The starting design is an antibody Fv modelled against a cyanobacterial metal-binding protein, with its heavy chain (HC) and light chain (LC) sitting around a loop and the neighbouring helix. Every structure and binding outcome here is a computational prediction, not a measurement.

Target sequence: MSKPVLFVCQSCNLSSQKDLEPPLGISLVNRLNEINSDKFVVQAIECLWMCERGCVVALCANNLPTYLFTDLPLHEIPEALVKFAELYLNSKGKFIPHSKLPQVLQSAHVARIPAIQAG

Starting Fv: VH: QVQLVESGGGVVQPGRSLRLSCAASGFTFSDYDMHWVRQTTGKGLEWVAIIDSVGGLKYYADSVKGRLTISRDNSKNTLYLQMNSLRVEDTALYYCAREIEQKSDYDYGLDIWGQGTMVTVSS VL: DIQMTQSPSTLSASVGDRVTITCRASQSVIKVLAWYQQKPGKAPNLLIYKASTLHSGVPSRFSGSGSGTEFTLTISSLQPDDFATYYCQQFNYGYTFGQGTRVEIK

Computed backbone of the complex, before any changes:
């Protein structure tokens, strides 16, 4: 199985800080790359079509559900996403309740998209 | 025999500290998320805190944040609750409880409970 | 955290009665809900998890149903051993218990 991929919207800013250069999404990518273990891939992506709800990330893997997070604050988020990725892998596709998310992710909006077979 | 046994309760004055322990036996302690739950006759069961199986994630009820600290020592099969700055409203019977194994989606519940240890906070 | 409201708070019933206890969540908890039975002087016992799955050793007269925000625990034919207090607990938004339902002999 391929490693999980954490997609990070590199063009997103917080709704209160829409004009930052470089966008806060780029800062998030950089921080994640500094602290990431080799268990998942961080991949910057131009847009996830959620610009009004920045910052935005999606964690995906073949045959596992996808978790989309929006309205993420930038601080403390990189460490929380690394911890969530470990939980995601250890769950082996089982449902992760909102209450099990790292604390700072509990304030974000989350959607769980069911897995489809890799084909 | 799967068992949880709490200890460390007692009578203390407001503002003081206590440390509760919960000894686990009969199962692989390091595989399970663990909880503290307290009970009063006036309020029934109240969830207090959770710690994940490796001690990496900890969460607290708002009523105890900053005052109570959950921890575990997997080498000793023991769960702890450090209770600081105790208030009269912390008076309760404190249970430790094991969260069930997640064999499928939505499998959540507390399947093994201790007998509880009483904490009384009074002047 | 969300609110969990049980009804009724107290229920008087006779042996053989069908008993229904409800639990309502202020937000959807999907099926991440457990039911417990507690007898005086004893720790709670897990009856049902995943809203409707009986825990090992629980008599078949107990059943659970519901999803989202409304859940029921049913005892199809009340037995003397079933006079106790019953709690629901959700695990999706915190770990909130309902306030309990005391089932008393009529």
């Amino acid at each position: 199985m391929s490693k999980p991929v954490l997609f990070v919207c590199q063009s997103c800013n917080l709704s209160s800080q829409k004009d930052l250069e470089p966008p806060l999404g780029i800062s998030l990518v950089n921080r994640l790359n500094e602290i990431n273990s080799d268990k998942f891939v961080v991949q910057a992506i131009e847009c996830l079509w959620m610009c009004e709800r920045g910052c935005v990330v999606a964690l995906c893997a073949n045959n596992l559900p996808t978790y989309l997070f929006t309205d993420l604050p930038l601080h403390e988020i990189p460490e929380a996403l690394v911890k969530f990725a470990e939980l995601y892998l250890n769950s082996k596709g089982k449902f992760i309740p909102h209450s099990k998310l790292p604390q700072v992710l509990q304030s974000a909006h989350v959607a769980r998209i069911p897995a489809i077979q890799a084909g | 025999q799967v068992q949880l046994v709490e200890s460390g309760g007692g009578v203390v004055q407001p503002g003081r500290s206590l440390r509760l322990s919960c000894a686990a036996s009969g199962f692989t302690f390091s595989d399970y998320d663990m909880h503290w739950v307290r009970q009063t006759t006036g309020k029934g069961l109240e969830w207090v805190a959770i710690i994940d199986s490796v001690g990496g994630l900890k969460y607290y009820a708002d009523s105890v944040k900053g005052r109570l600290t959950i921890s575990r020592d997997n080498s000793k099969n023991t769960l702890y609750l450090q209770m600081n700055s105790l208030r009269v409203e912390d008076t309760a019977l404190y249970y430790c409880a094991r969260e069930i194994e997640q064999k499928s989606d939505y499998d959540y519940g507390l399947d093994i409970w201790g007998q509880g240890t009483m904490v009384t906070v009074s002047s | 955290d969300i609110q969990m409201t049980q009804s009724p708070s107290t229920l008087s019933a006779s042996v053989g009665d069908r008993v229904t206890i409800t639990c309502r969540a202020s937000q959807s908890v999907i099926k991440v809900l457990a039911w417990y039975q507690q007898k005086p002087g004893k720790a709670p016992n897990l009856l049902i998890y995943k809203a409707s799955t009986l825990h090992s050793g629980v008599p078949s007269r107990f059943s659970g149903s519901g999803s989202g925000t409304e859940f029921t625990l049913t005892i199809s034919s009340l037995q003397p051993d079933d006079f106790a207090t019953y709690y629901c607990q959700q695990f999706n938004y915190g770990y909130t218990f309902g306030q309990g339902t005391r089932v008393e002999i009529k």

Numbering is sequential along each chain, not by an antibody scheme. Binder residues carry HC or LC, and unlabelled residues are the target's.

HC Asp33 and HC Glu99 form salt bridges with Lys100. CDR-H3 and CDR-L1 surround Phe95, while HC Asp105 pairs with Arg112. CDR-L3 hydrogen-bonds along His98 and Ser99, and HC Tyr59 in CDR-H2 reaches Leu101 and Gln103. Each variant is compared with the parent sequence, meaning the best design up to that point.

With HC Lys103→Asp and HC Tyr108→Pro, both in CDR-H3, computed binding goes down and the pose becomes uncertain. The lysine only grazes Lys94, but the tyrosine hydrogen-bonds to the Phe95 backbone and lies against Pro97 and Lys100. Proline lacks its reach and hydroxyl, making that replacement the likelier cause.

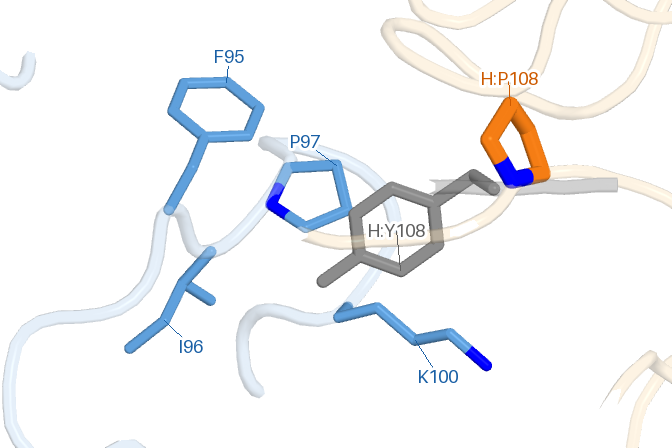
HC Tyr108→Pro near Phe95, Pro97 and Lys100, with the old side chain gray, the new one orange and target residues blue. Only one of the repeated predictions is pictured each time, with dashes for its possible hydrogen bonds; a bond that most other predictions lack is treated as absent in the text.

HC Leu57→Phe plus HC Tyr59→Phe, in CDR-H2, scores about level with the parent sequence. HC Phe57 gains contact with Lys100, while HC Phe59 rests on Ser99 and gives up the Leu101 hydrogen bond. The HC Glu99 salt bridge and CDR-L3 hydrogen bonds to Ser99 also disappear, so gains and losses may cancel.

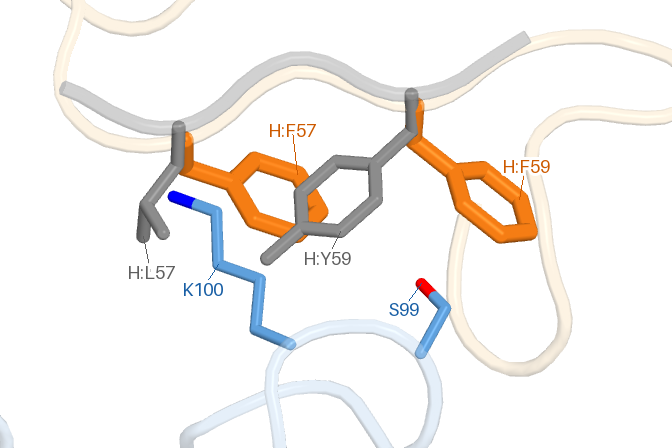
HC Tyr59→Phe and HC Leu57→Phe near Ser99 and Lys100, with the old binder laid onto the new pose.

Pairing HC Gln102→Asp with HC Tyr106→Phe sends computed binding down. Originally the glutamine brushes Lys94 and the tyrosine leans on Phe95. The variant cannot be placed reliably, so contacts don't explain the drop, though phenylalanine at least retains the ring.

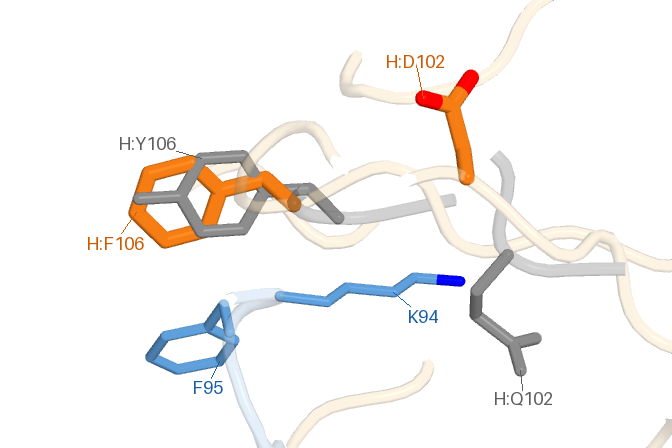
HC Tyr106→Phe and HC Gln102→Asp beside Lys94 and Phe95.

The variant with HC Asp105→Asn and HC Tyr106→Lys scores below the parent sequence, without a dependable pose. Asparagine removes the charge that pairs with Arg112, and lysine puts a positive charge in place of a ring against Phe95. Either could be costly beside Lys94 and Arg112.

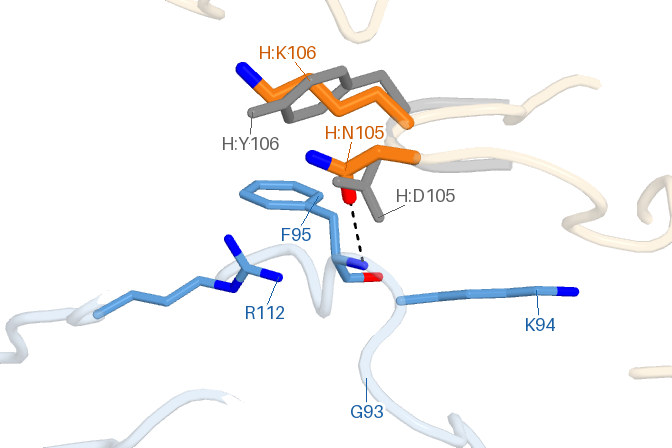
HC Asp105→Asn and HC Tyr106→Lys near Lys94, Phe95 and Arg112.

HC Ser104→Ala with LC Tyr95→His leaves computed binding essentially unchanged. Alanine, like serine, just skims Lys94. Histidine loses the tyrosine's packing and hydrogen bond at Ser99, which suggests those contacts are dispensable in this setting.

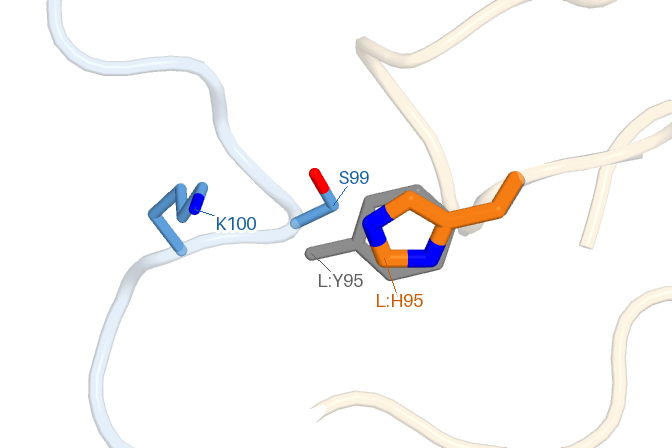
LC Tyr95→His near Ser99 and Lys100.

Computed binding goes down sharply for LC Phe91→Lys and LC Tyr93→Asp, and no clear pose emerges. In the parent sequence, LC Phe91 binds Ser99 through its backbone and LC Tyr93 rests on His98. Trading both rings for charges may remove packing and unsettle CDR-L3.

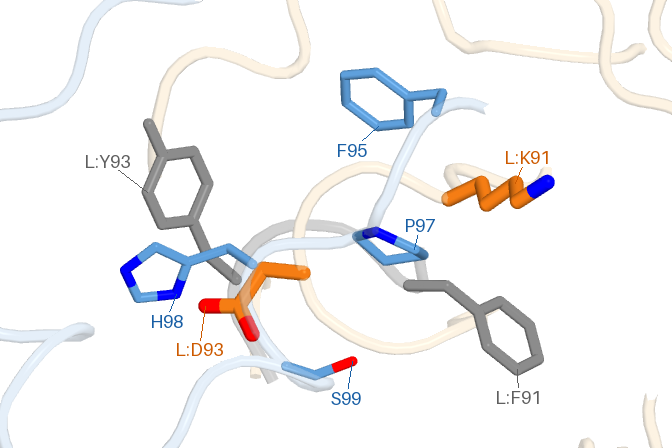
LC Phe91→Lys and LC Tyr93→Asp near Phe95, Pro97, His98 and Ser99.

HC Gly56→Gln together with LC Gly94→Asn scores far below the parent sequence. The glycines hardly contact Lys83 and Ser99, respectively, and the new pose is too uncertain to interpret. One of the loops may need glycine's flexibility or small size, but the pair doesn't reveal which.

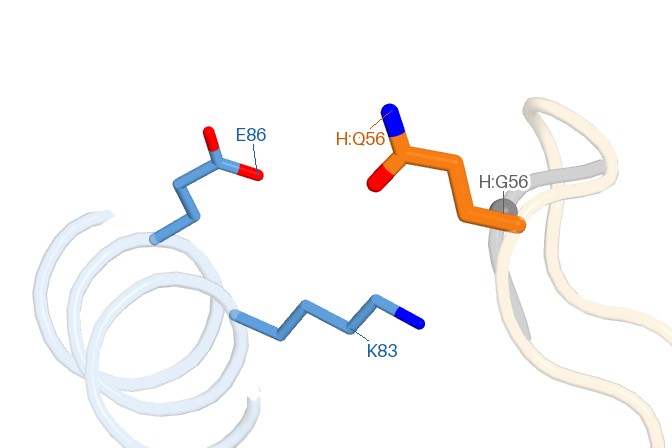
HC Gly56→Gln near Lys83 and Glu86.

For HC Ser104→Glu and HC Tyr106→Phe, computed binding holds steady. The glutamate finds no lasting partner, and phenylalanine keeps the Phe95 contact. The hydroxyl therefore looks optional, pointing to HC Gln102→Asp as the trouble in the earlier pairing.

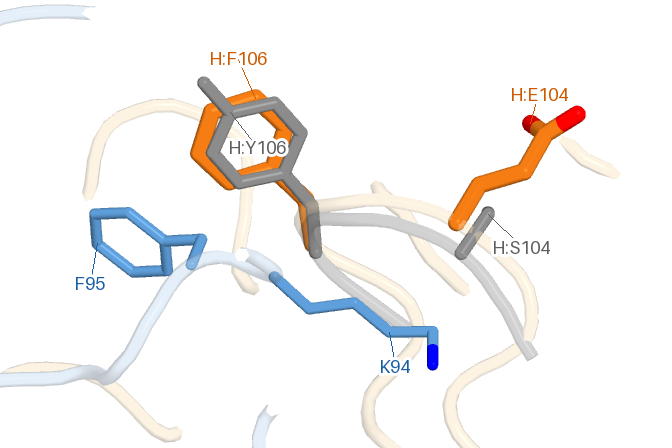
HC Tyr106→Phe and HC Ser104→Glu beside Lys94 and Phe95.

Combining HC Gly56→Asp with HC Ser104→Glu makes computed binding go up. Aspartate turns a marginal contact with Lys83 into a salt bridge, despite the like charge of Glu86 nearby, while glutamate only grazes Lys94. The salt bridge is the likelier contributor, and HC position 56 evidently can hold a side chain. Both replacements enter the parent sequence.

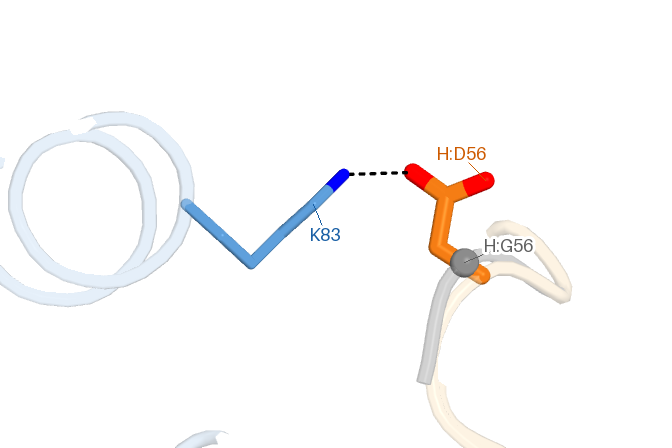
HC Gly56→Asp beside Lys83.

HC Tyr106→Trp with LC Tyr95→Asn scores below this new parent sequence. Tryptophan still meets Phe95, but asparagine loses the packing and hydrogen bonds at Ser99. Since histidine is tolerated at LC position 95, losing the ring may matter more than losing the bonds, though tryptophan's bulk could also contribute.

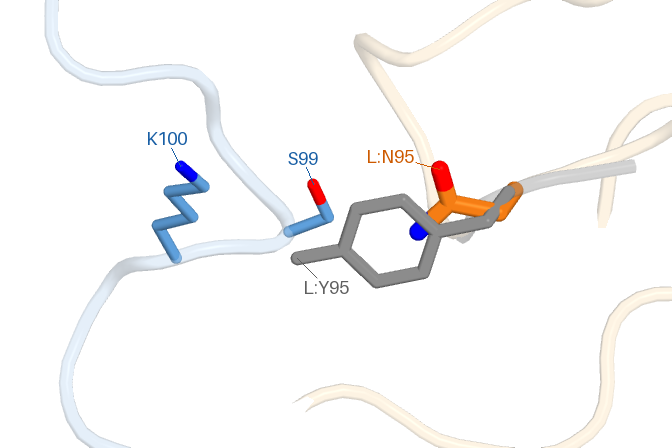
LC Tyr95→Asn near Ser99 and Lys100.

When HC Tyr106→Leu joins LC Phe91→Leu, computed binding goes down. The leucines preserve the Phe95 contact and the backbone bond to Ser99, respectively, but LC Tyr95 loses its bond to the Ser99 backbone. The rings may support the loops in ways leucine cannot.

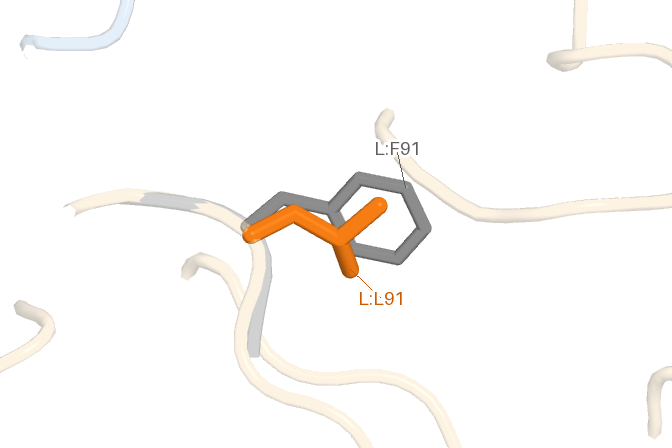
LC Phe91→Leu, with no target residue close enough to be drawn.

HC Asp31→Ser in CDR-H1 and HC Asp52→Leu in CDR-H2 score above the parent sequence. Neither aspartate has a stable target contact, nor does the serine, but leucine settles against Leu87 and Lys100. HC Val54 now meets Leu87 and Asn90, the HC Gly55 backbone bonds to Glu86, and HC Asp56 no longer sits close to that acid. A nonpolar side chain plausibly helps seat CDR-H2 on the helix. Both replacements are kept.

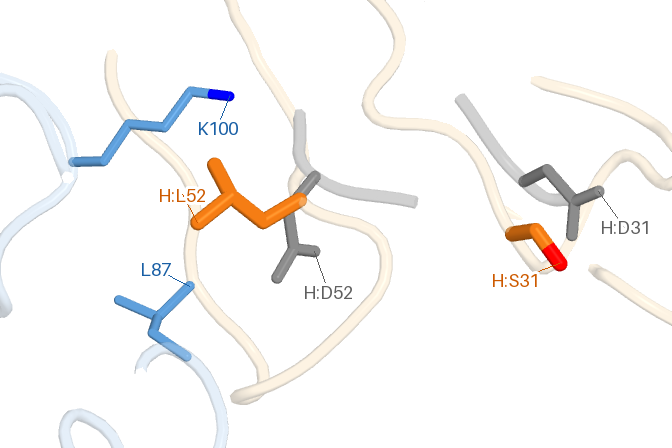
HC Asp52→Leu and HC Asp31→Ser, with Leu87 and Lys100.

With HC Leu52→Glu and HC Tyr59→Arg, computed binding goes down. Glutamate loses the Leu87 packing and scarcely reaches Lys100. Arginine keeps the Leu101 hydrogen bond but not the tyrosine's contact with Lys100, and CDR-H2 backbone bonds to Lys83 and Glu86 vanish. This patch seems to prefer nonpolar surface, even beside a lysine.

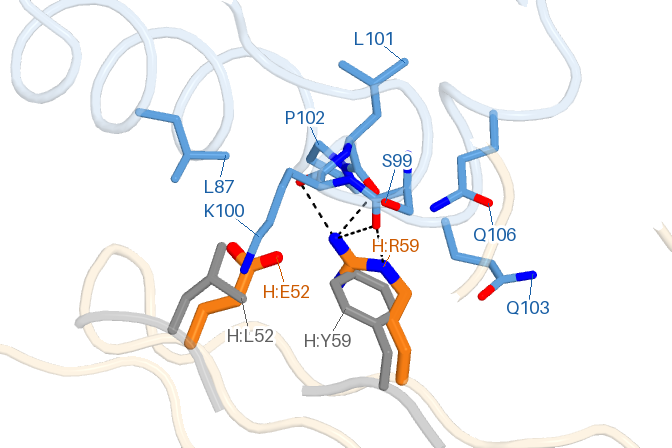
HC Tyr59→Arg and HC Leu52→Glu near Leu87, Lys100 and Leu101.

HC Tyr59→Phe plus LC Tyr95→Phe scores above the parent sequence. Without their hydroxyls, the rings give up hydrogen bonds to Leu101 and Ser99, but HC Phe59 lies against Lys100 and Leu101, and LC Phe95 against Ser99 and Lys100. Broader packing probably outweighs the lost bonds. HC Tyr59→Phe also appears in an earlier neutral pair, so its partner or the reworked CDR-H2 may matter. Both phenylalanines are carried forward.

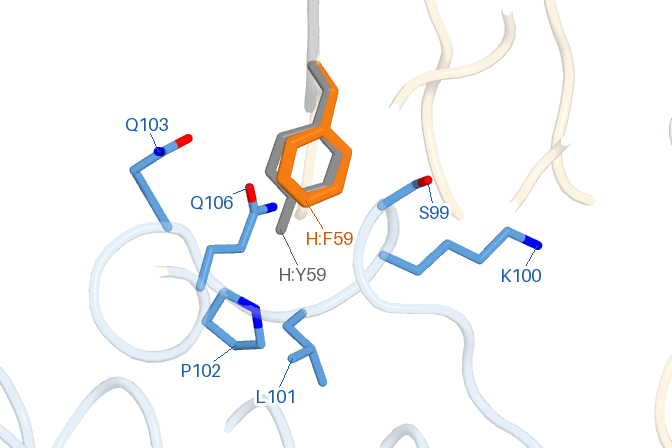
HC Tyr59→Phe near Ser99, Lys100, Leu101 and Gln103.

Computed binding goes down with HC Phe59→Leu and HC Tyr108→Gly. Leucine keeps Lys100 but exchanges Leu101 for Gln103, while glycine abandons the tyrosine's contacts with Phe95, Pro97 and Lys100. As with proline, removing HC Tyr108 is a plausible cost, though it is not tested alone.

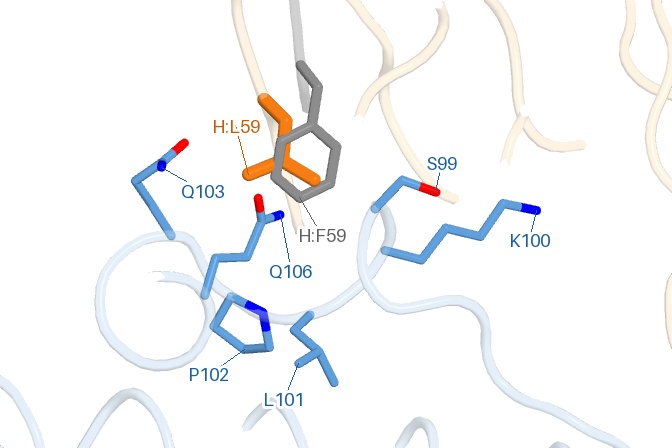
HC Phe59→Leu near Lys100, Leu101 and Gln103.

The variant carrying HC Gly55→Gln and HC Phe59→Val scores below the parent sequence. Glutamine makes fuller contact with Glu86 than glycine does, but valine meets Gln103 instead of Lys100 and Leu101. HC Leu57 also loses its packing against Lys83 and Leu87, suggesting that CDR-H2 sits less snugly.

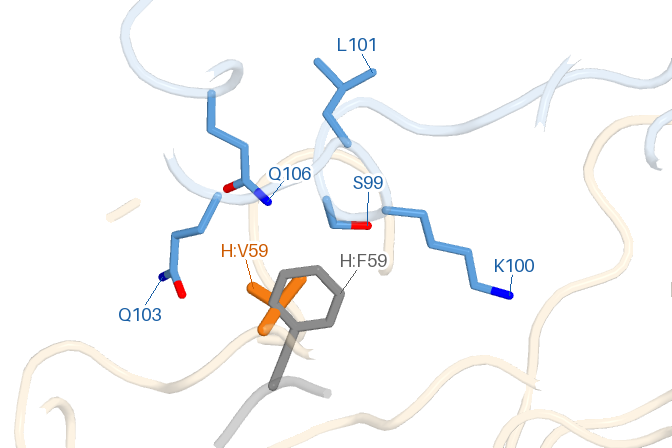
HC Phe59→Val near Lys100, Leu101 and Gln103.

For HC Phe59→Trp with LC Phe95→Leu, computed binding goes down. Tryptophan retains Lys100 and Leu101, whereas leucine loses Lys100 and only brushes Ser99. That again suggests a ring is useful at LC position 95, although tryptophan may share responsibility.

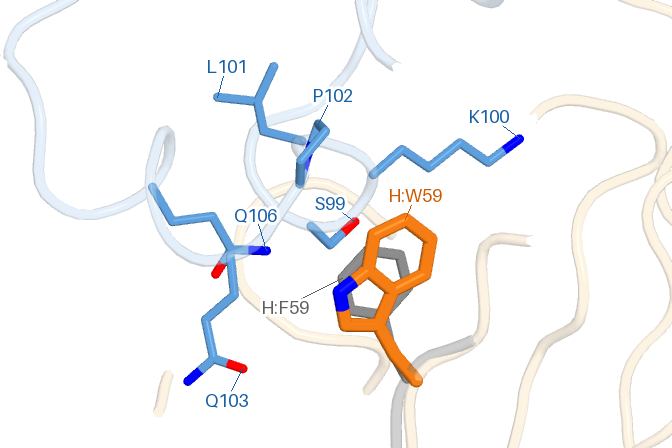
HC Phe59→Trp near Ser99, Lys100 and Leu101.

The best design overall carries HC Asp31→Ser, HC Asp52→Leu, HC Gly56→Asp, HC Tyr59→Phe, HC Ser104→Glu and LC Tyr95→Phe. Its predicted binding is far above the starting design's, with a confidently modelled interface.

Final Fv: VH: QVQLVESGGGVVQPGRSLRLSCAASGFTFSSYDMHWVRQTTGKGLEWVAIILSVGDLKFYADSVKGRLTISRDNSKNTLYLQMNSLRVEDTALYYCAREIEQKEDYDYGLDIWGQGTMVTVSS VL: DIQMTQSPSTLSASVGDRVTITCRASQSVIKVLAWYQQKPGKAPNLLIYKASTLHSGVPSRFSGSGSGTEFTLTISSLQPDDFATYYCQQFNYGFTFGQGTRVEIK

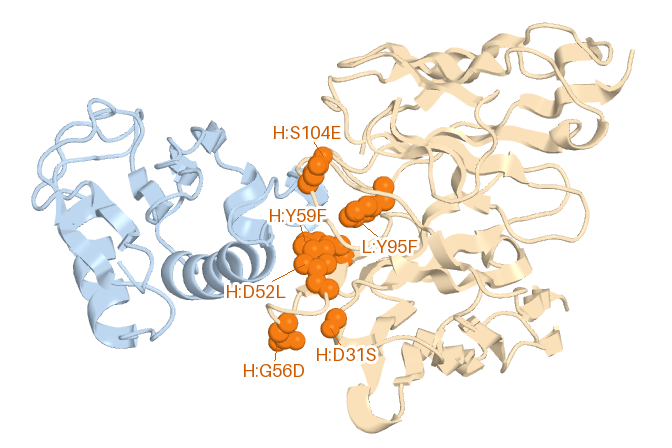
The final complex, with the target pale blue, the binder pale orange and side chains that differ from the start as orange spheres.

The predictions favor a binder that meets both the charged tip and the hydrocarbon stem of Lys100. That means acids at HC 33 and HC 99, leucine at HC 52, and phenylalanine at HC 59 and LC 95. Leu87 suits the nonpolar HC Leu52, HC Val54 and HC Leu57. Aspartate fits at HC 56, although its final contact with Lys83 is a backbone hydrogen bond rather than the earlier salt bridge.

Around Phe95, the models favor keeping HC Gln102, HC Tyr108, tyrosine or phenylalanine at HC 106, and LC Ile30 and LC Val32, with HC Asp105 facing Arg112. Along His98 and Ser99, they favor preserving LC Phe91, LC Asn92, LC Tyr93 and LC Gly94. HC 104 tolerates varied side chains.

Because every variant pairs replacements, these individual preferences remain inferences. The patterns to avoid are charges in place of packing residues, small or aliphatic side chains in place of the interface rings, and an acid at HC 52, all of which accompany weaker predicted binding.